Our target is a Panacea domain-containing protein from Xanthomonadaceae.

Target sequence: MSGRQANRAAFEVDKAIAATALLVQETNESLYPIMKMMYLADKLHLEKFGRFIAGEQYCAMEKGPVPSFTYSMLKHVRGDDSSDKDFLRAREFFVYHANHMIELKKAPDLEELSESEINSLRAVIDTYKRVGKWAIRDMSHDSAWKDAWTFISRLFKKSARMSKESIAQEFDNADEIIQHLRDDNPGEARMPEKRTHWREAV

Starting nanobody, numbered sequentially along the chain: QVQLVESGGGLVQPGGSLRLSCVDSRSSFLYYPVNWYRQAPGKERELVAALSLFLPPKYADSVKGRFTISRDNAKNTVYLQMRDLKPEDTAVYYCNLELGRNPASDPWGQGTQVTVSS

Predicted starting complex, target first:
């Protein structure tokens, strides 16, 4: 199984739909700010719980981090070809308009999200409401993005993958998160339980 | 209904150390920026340290190199580690939480007294 196929298998489409829908509902922003907010929510959830919300994979592009699987899903809603049958469910929730405007057809299915995932998304939504989309964009231009979007990437006009380890480098608990990621066992949910249990005990 | 509680204040000699804690029992506390302010008698409340979610911590010039703000997610606690304390650090120290769009609505703790004297 190729690395891309294994990475896609970990991506939870229904969680990504719910998370994206919540961001659209609460901010009315176009695709670009939505993608940056998704990144910041995943970064926050990684710091606190050792995983992304929906098993996303990030790439550095010129304007900041991009959630690769969520972006592909929304391009399928736009009408781009995709062999991924699970992306069809996103059409129940979104209409993709000109100029990257995303319309929400159906309320977010928050039962797809854990309390920790909702809290991370709402924290970013509240940050957005306080500081606006341009400050959100600037916050997404972190060291992981800068390292991945190197001079070489710009010269060859290629996106570059942003690893969870590189994203974690800015955390106070970086060594703990990086060790967790390297241990990469079926017991990954235990790390959040061991760390706090405050949310998942619901 | 955020209820912030500061602790760790006290009387200390010049050059000493204290660690202040800011705690809220609610589960969402550490999903938001937390700031430490202080207010000396007859003076306005001033920012001491700011812990952002996505940016490096910021410090008042008067405390850089001596104070460190940090977060312990497992304990749902934000700390202000104060070292090399000076008489001019004497104040009531408050934490606050940047919740919504309007800073005037941000919750504050009751404060904890720090006194630096011989």
């Amino acid at each position: 199984m190729s690395g891309r196929q294994a990475n896609r298998a970990a991506f939870e489409v229904d969680k990504a739909i719910a998370a994206t829908a919540l961001l659209v509902q609460e901010t009315n922003e176009s695709l670009y700010p939505i993608m940056k907010m998704m990144y910041l929510a995943d970064k926050l959830h990684l710091e606190k719980f050792g995983r992304f919300i929906a098993g996303e994979q990030y790439c550095a592009m010129e304007k900041g981090p991009v959630p690769s699987f969520t972006y592909s899903m929304l391009k399928h809603v736009r009408g781009d070809d995709s062999s991924d049958k699970d992306f069809l469910r996103a059409r129940e929730f979104f209409v993709y308009h000109a100029n990257h405007m995303i319309e929400l057809k159906k309320a977010p299915d928050l039962e797809e999200l854990s309390e920790s995932e909702i809290n991370s998304l709402r924290a970013v939504i509240d940050t957005y409401k306080r500081v606006g989309k341009w400050a959100i964009r600037d916050m997404s231009h972190d060291s992981a993005w800068k390292d991945a979007w190197t001079f070489i990437s710009r010269l060859f006009k290629k996106s570059a993958r942003m690893s969870k380890e590189s994203i974690a480098q800015e955390f106070d608990n970086a060594d703990e998160i990086i060790q967790h990621l390297r241990d990469d066992n079926p017991g990954e949910a235990r790390m959040p339980e061991k760390r706090t249990h405050w949310r998942e005990a619901v | 209904q955020v209820q912030l509680v500061e602790s760790g204040g006290g009387l200390v000699q010049p050059g000493g150390s204290l660690r202040l804690s800011c705690v809220d029992s609610r589960s969402s506390f550490l999903y938001y920026p937390v700031n430490w302010y202080r207010q000396a008698p007859g003076k306005e409340r001033e920012l001491v340290a700011a812990l952002s979610l996505f940016l490096p911590p910021k410090y008042a010039d008067s405390v850089k190199g001596r104070f460190t703000i940090s977060r312990d997610n497992a304990k749902n606690t934000v700390y202000l580690q104060m070292r090399d304390l000076k008489p001019e650090d004497t104040a009531v120290y408050y934490c606050n939480l940047e919740l919504g769009r309007n800073p005037a609505s941000d919750p504050w703790g009751q404060g904890t007294q720090v006194t630096v004297s011989s």

All structures here are computed, so every effect on binding is a prediction rather than a measurement.

We begin in the binder's CDR1 with L30F. For this variant, the interface is predicted to bind better. Leu30 offers a backbone hydrogen bond to the target's Lys48, whereas Phe30 lies against the target's Leu44, Glu47 and Lys48. The broad ring probably suits the leucine and the hydrocarbon stems of the two charged residues. The binder's Tyr31 loses touch with the target's Lys48 and Phe49, but the binder's Arg71 also escapes the like charge of Lys48. We keep Phe30, and this becomes the baseline, our best design so far.

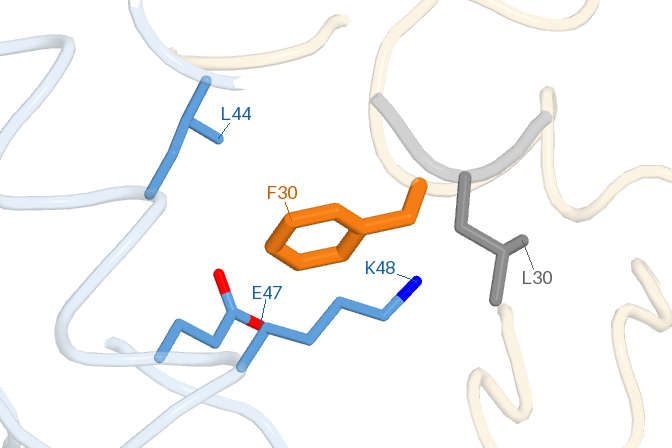
L30F is shown beside the target's Leu44, Glu47 and Lys48, with the old side chain gray, the new one orange and target residues blue. In every panel, a dashed line is a polar contact in that particular model; some don't hold up in repeat predictions, and the text doesn't count them.

If S28L and L53P are introduced, the predicted verdict is severe impairment. The binder's Ser28, in CDR1, has no stable contact, and its Leu53, in CDR2, only grazes the target's Thr127. The variant cannot be placed reliably on the target. Those sparse contacts don't explain the drop, and we cannot assign it to either replacement.

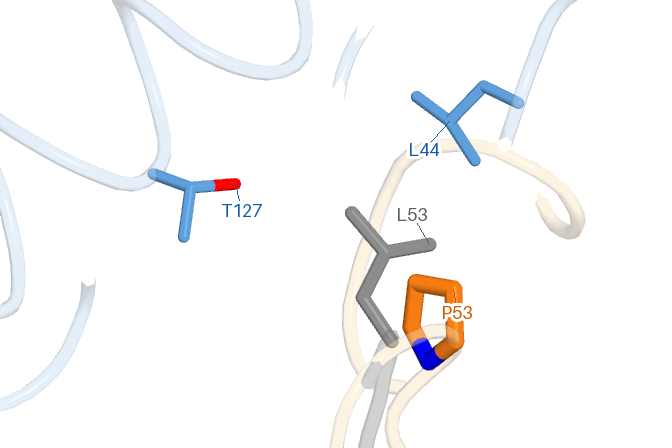
L53P is shown with the target's Leu44 and Thr127, the variant laid onto the earlier design's pose.

Swap in F30W and Y31L, and the nanobody ends up a far weaker binder in the model, with no dependable binding geometry. In the baseline, Phe30 covers its patch while neighboring Tyr31 rests against the target's Asn119 and Ala123. Tryptophan may be too bulky, or leucine may be a poor substitute for tyrosine's flat ring. This step cannot separate the two.

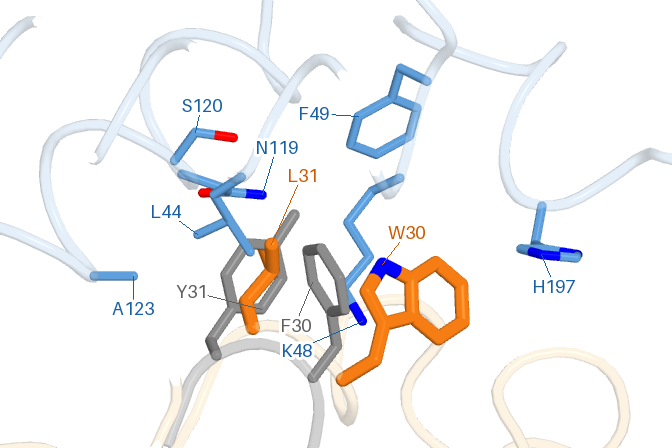
F30W and Y31L are shown with the target's Leu44, Lys48, Phe49, Asn119, Ser120, Ala123 and His197.

With N102Y and P103D in CDR3, the binder's predicted hold loosens. Both original residues merely brush the target's Arg130, and neither new one keeps a stable contact. Notice the neighbors: the binder's Glu98 stops resting against Arg130, its Gly100 loses a backbone hydrogen bond to that arginine, and its Arg101 leaves the target's Lys129. The original pair may help shape the loop so that other residues can reach the target.

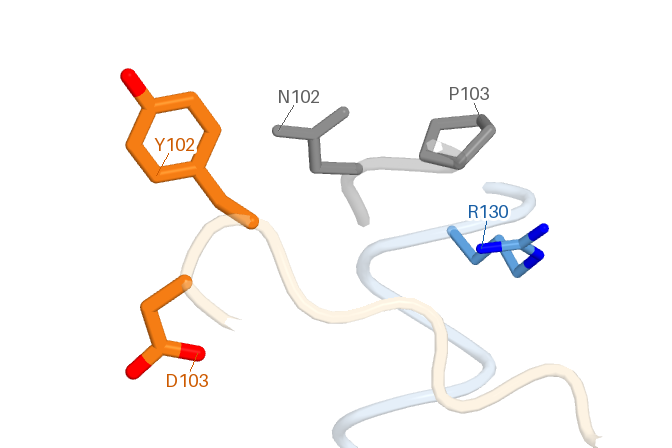
N102Y and P103D are shown with the target's Arg130.

For the variant with F54L and P103A, binding is expected to be much worse, and no convincing complex emerges. The binder's Phe54, in CDR2, normally sits against the target's Leu40, Leu44 and Met139, a hydrophobic patch well suited to an aromatic ring. Leucine might cover it less fully. But we have also removed Pro103, a possible brace for CDR3, so either replacement could be responsible.

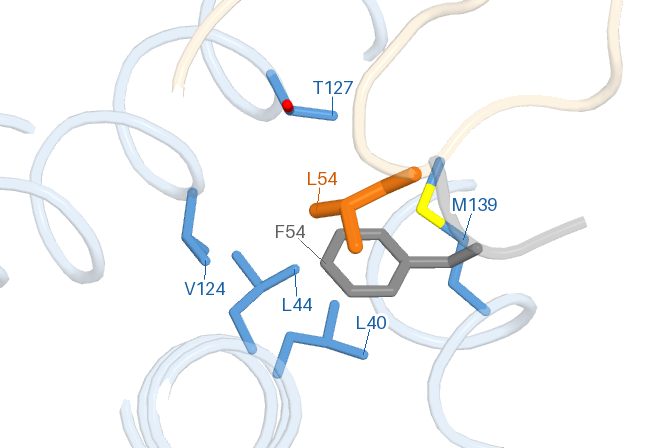
F54L is shown with the target's Leu40, Leu44, Val124, Thr127 and Met139.

Introduce F30L and E98G, and the computed verdict is heavy impairment, again without a trustworthy placement. This step undoes our earlier gain at position 30. It also removes the side chain of the binder's Glu98, which lies along the target's Arg130 and forms a salt bridge with it. Since the starting design has a modelled interface with Leu30, losing the glutamate plausibly adds to the damage.

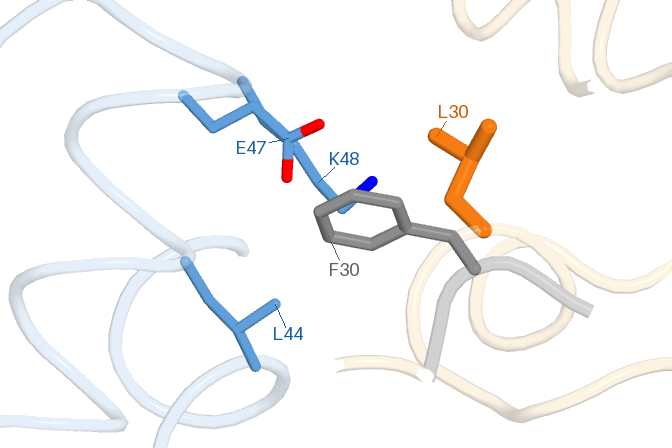
F30L is shown with the target's Leu44, Glu47 and Lys48.

Put in L53E and F54P, and we get a much weaker predicted binder, whose position on the target is uncertain. Leu53 has little direct contact to lose, but Phe54 takes with it the ring that covers the target's Leu40, Leu44 and Met139. Proline also restricts the backbone, and glutamate brings a charge next to a hydrophobic patch. Any of these could contribute.

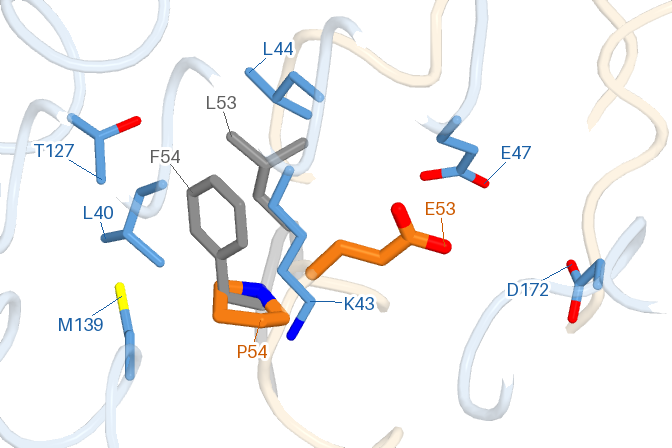
L53E and F54P, laid onto the earlier design's pose, are shown with the target's Leu40, Lys43, Leu44, Glu47, Thr127, Met139 and Asp172.

With F29V and L53P, the modelled hold tightens. The binder's position 29 has no lasting contact before or after, and position 53 trades a glancing touch on the target's Thr127 for one on Leu44. Meanwhile, the binder's Tyr32 gains contact with the target's Ala123, so the loops may be settling more favorably. Recall that L53P fared badly alongside S28L: its companion evidently matters. Both replacements join the baseline.

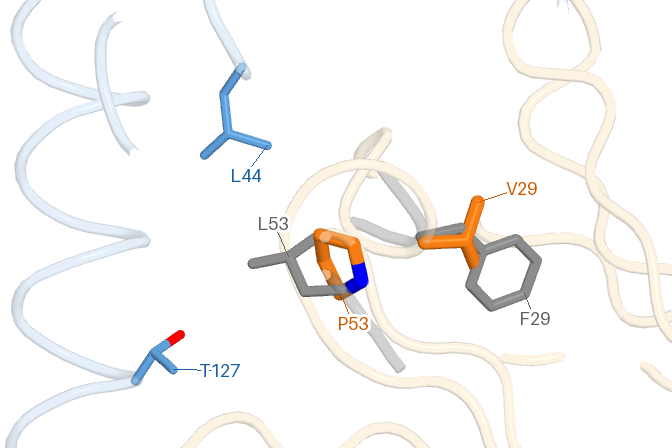
F29V and L53P are shown with the target's Leu44 and Thr127.

For the F30I and L99I variant, the interface is predicted to bind about the same. Ile30 touches the target's Lys48 and makes a backbone hydrogen bond to it, but gives up Leu44 and Glu47. The binder's Arg71 loses a salt bridge with Glu47 and sits near Lys48 again. Possibly in compensation, the binder's Tyr31 gains contact with Lys48, and its Pro53 with Leu44. In CDR3, position 99 skims the target's Asp126 and Arg130 either way. The baseline stays.

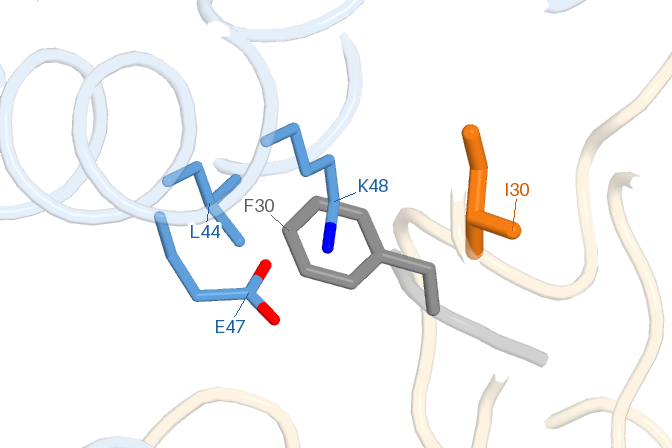
F30I is shown with the target's Leu44, Glu47 and Lys48.

If L55G is introduced, the expected verdict is impairment. The binder's Leu55, in CDR2, nestles against the target's Met139, and glycine has no side chain to continue that contact. With just one replacement, the inference is fairly direct: leucine's hydrophobic fit to the methionine seems to be useful, although glycine may also make the loop floppier.

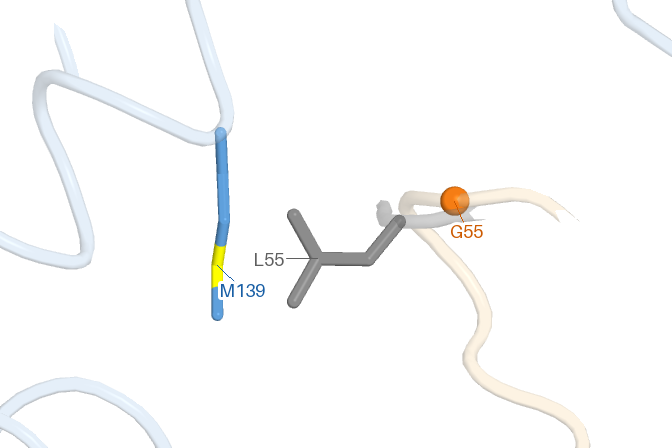
L55G is shown with the target's Met139.

Swap in P57T and S105D, and the nanobody comes out a stronger binder by prediction. Neither position, in CDR2 and CDR3 respectively, has a persistent target contact before or after, so the contacts don't explain the gain. Loop shape or the added negative charge might be involved. We carry both replacements into the baseline without crediting either alone.

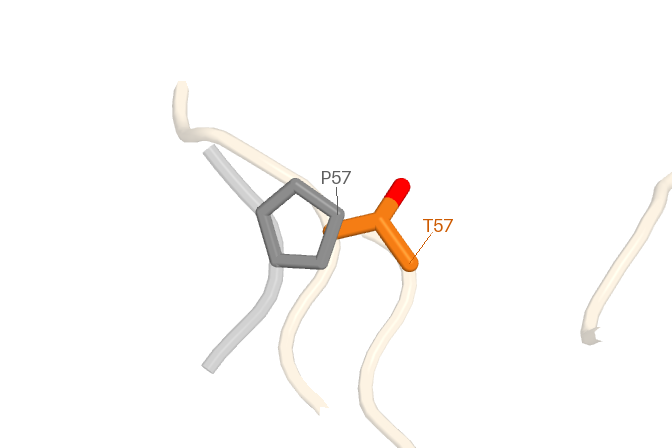
P57T is shown, with no target residue close enough to be drawn.

With F30M, the computed hold weakens. Met30 leaves the target's Leu44 and Glu47 for Lys48 and Phe49, with a backbone hydrogen bond to Lys48. The binder's Arg71 again exchanges its salt bridge for a like-charge neighbor. New contacts, from the binder's Phe54 to the target's Val124 and its Asn73 to Lys48, apparently don't make up the difference. Isoleucine, paired with L99I, tolerated similar losses, so methionine's flexibility may be part of the cost.

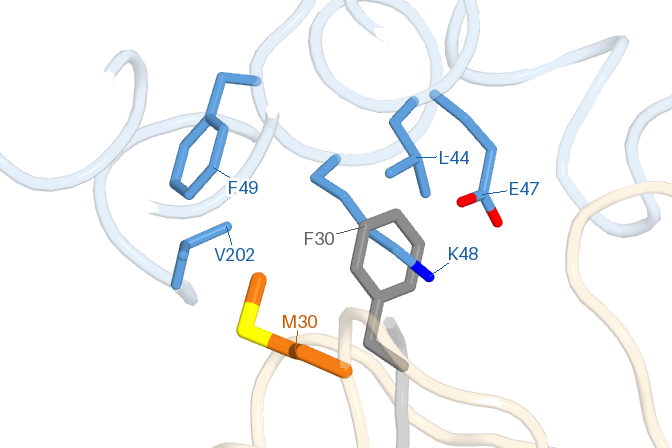
F30M is shown with the target's Leu44, Glu47, Lys48, Phe49 and Val202.

For the L55Y variant, predicted binding is far worse. We give up leucine's contact with the target's Met139, and the model finds no reliable arrangement of the complex. Tyrosine is longer, more rigid and tipped with a polar hydroxyl. Taken with glycine, this suggests that the binder's position 55 needs a hydrophobic side chain of moderate size.

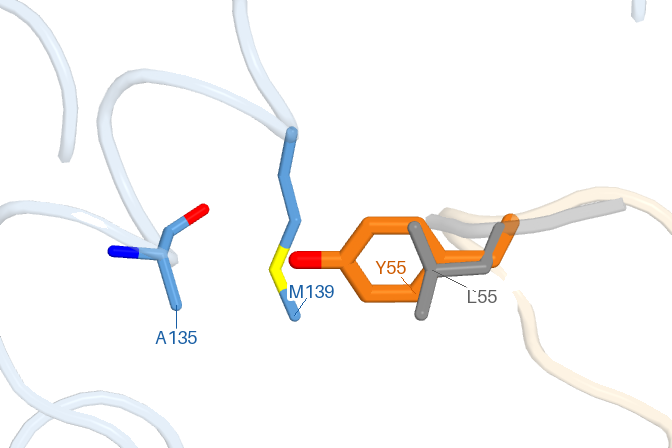
L55Y is shown with the target's Ala135 and Met139, the variant laid onto the earlier design's pose.

When P53L and L55N are introduced, the model's verdict is a large impairment. The restored Leu53 actually makes fuller contact with the target's Leu44 than proline does, but Asn55 hardly reaches Met139. A polar amide is a poor partner for methionine, which fits our picture of position 55, though reverting position 53 may cost something too.

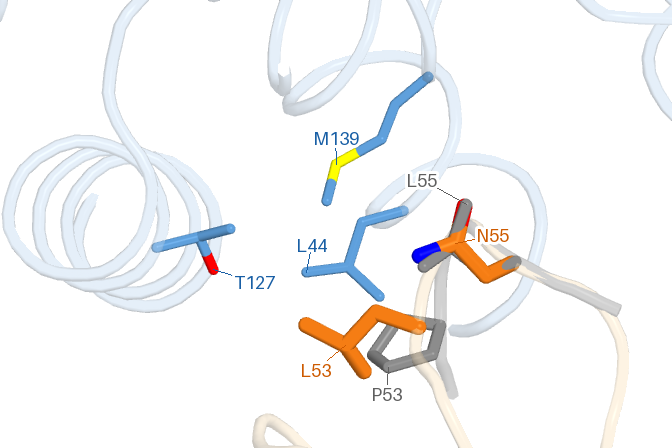
P53L and L55N are shown with the target's Leu44, Thr127 and Met139.

Bring in L55G and D106S, and the binder is expected to end up far weaker. Gly55 again abandons the target's Met139, and Ser106 cannot keep aspartate's salt bridge with Arg130. The binder's Glu98 loses its close fit against that arginine, and Gly100 its hydrogen bond. New contacts appear, from the binder's Ser27 to Lys48, Pro33 to Arg130 and Asn73 to Glu47, without rescuing the design. L55G alone costs less, albeit on an earlier baseline, which suggests that Asp106 helps anchor CDR3.

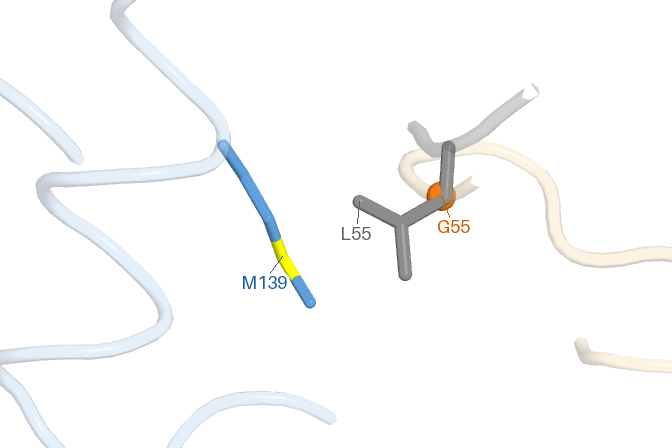
L55G is shown with the target's Met139.

With Y31R, the predicted hold loosens sharply, and the binder has no well-defined placement. Its Tyr31 normally lies across the target's Asn119, Ser120 and Ala123, small or uncharged helical residues that can accommodate a flat ring. Arginine puts a flexible, positively charged chain there, near the target's Lys48 and Arg122. Lost packing and repulsion are both plausible causes.

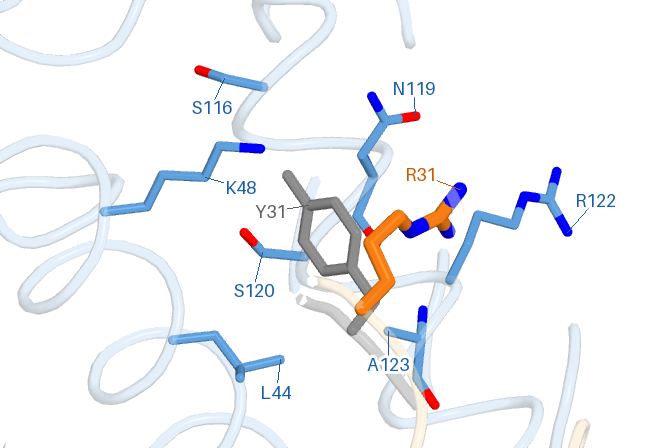
Y31R, laid onto the earlier design's pose, is shown with the target's Leu44, Lys48, Ser116, Asn119, Ser120, Arg122 and Ala123.

For the variant with F30L and Y32N, the interface is modelled to bind much worse. Leu30 offers only a backbone hydrogen bond to the target's Lys48. Tyr32 lies against the target's Ala123 and Asp126 and hydrogen-bonds to the aspartate, while the shorter Asn32 scarcely reaches either. The binder's Tyr31 also slips off Ser120 and Ala123, and its Arg71 is near Lys48 again. Although Phe54 picks up the target's Val124 and Thr127, the row of CDR1 rings seems to matter more.

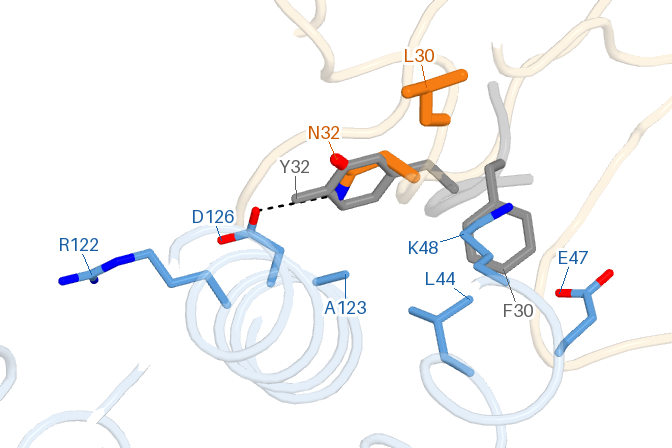
F30L and Y32N are shown with the target's Leu44, Glu47, Lys48, Arg122, Ala123 and Asp126.

That leaves the baseline carrying F29V, L30F, L53P, P57T and S105D as our best design. It is predicted to bind far better than the start, with a confidently modelled interface.

Final sequence: QVQLVESGGGLVQPGGSLRLSCVDSRSSVFYYPVNWYRQAPGKERELVAALSPFLPTKYADSVKGRFTISRDNAKNTVYLQMRDLKPEDTAVYYCNLELGRNPADDPWGQGTQVTVSS

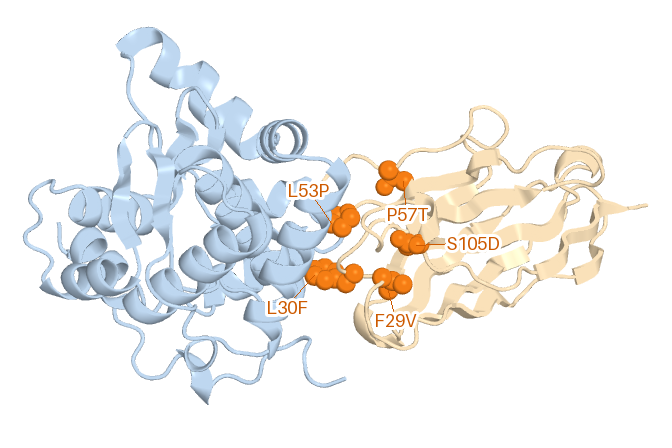
The whole final complex is shown, with the target pale blue, the binder pale orange and side chains that differ from the start as orange spheres.

So what does this target want? The predictions favor aromatic rings against its helices: the binder's Phe30 on Leu44, Glu47 and Lys48, Tyr31 on Asn119, Ser120 and Ala123, and Tyr32 on Ala123 and Asp126. Isoleucine at position 30 is tolerated, at least alongside L99I. In CDR2, they favor Phe54 over the target's hydrophobic Leu40, Leu44 and Met139, with a medium-sized leucine at position 55 beside the methionine.

They also favor complementary charges: the binder's Glu98 and Asp106 around the target's Arg130, supported by the backbone of Gly100, and its framework Arg71 paired with Glu47. The evidence for positions 32, 54, 98 and 106 comes from paired replacements, so it is less direct.

The predictions argue against arginine at position 31, methionine or leucine at 30, and tiny, polar or bulky residues at 55, and against disturbing the CDR3 loop around Arg130. Positions with little or no target contact are still worth exploring, since changes there can move predicted binding in either direction.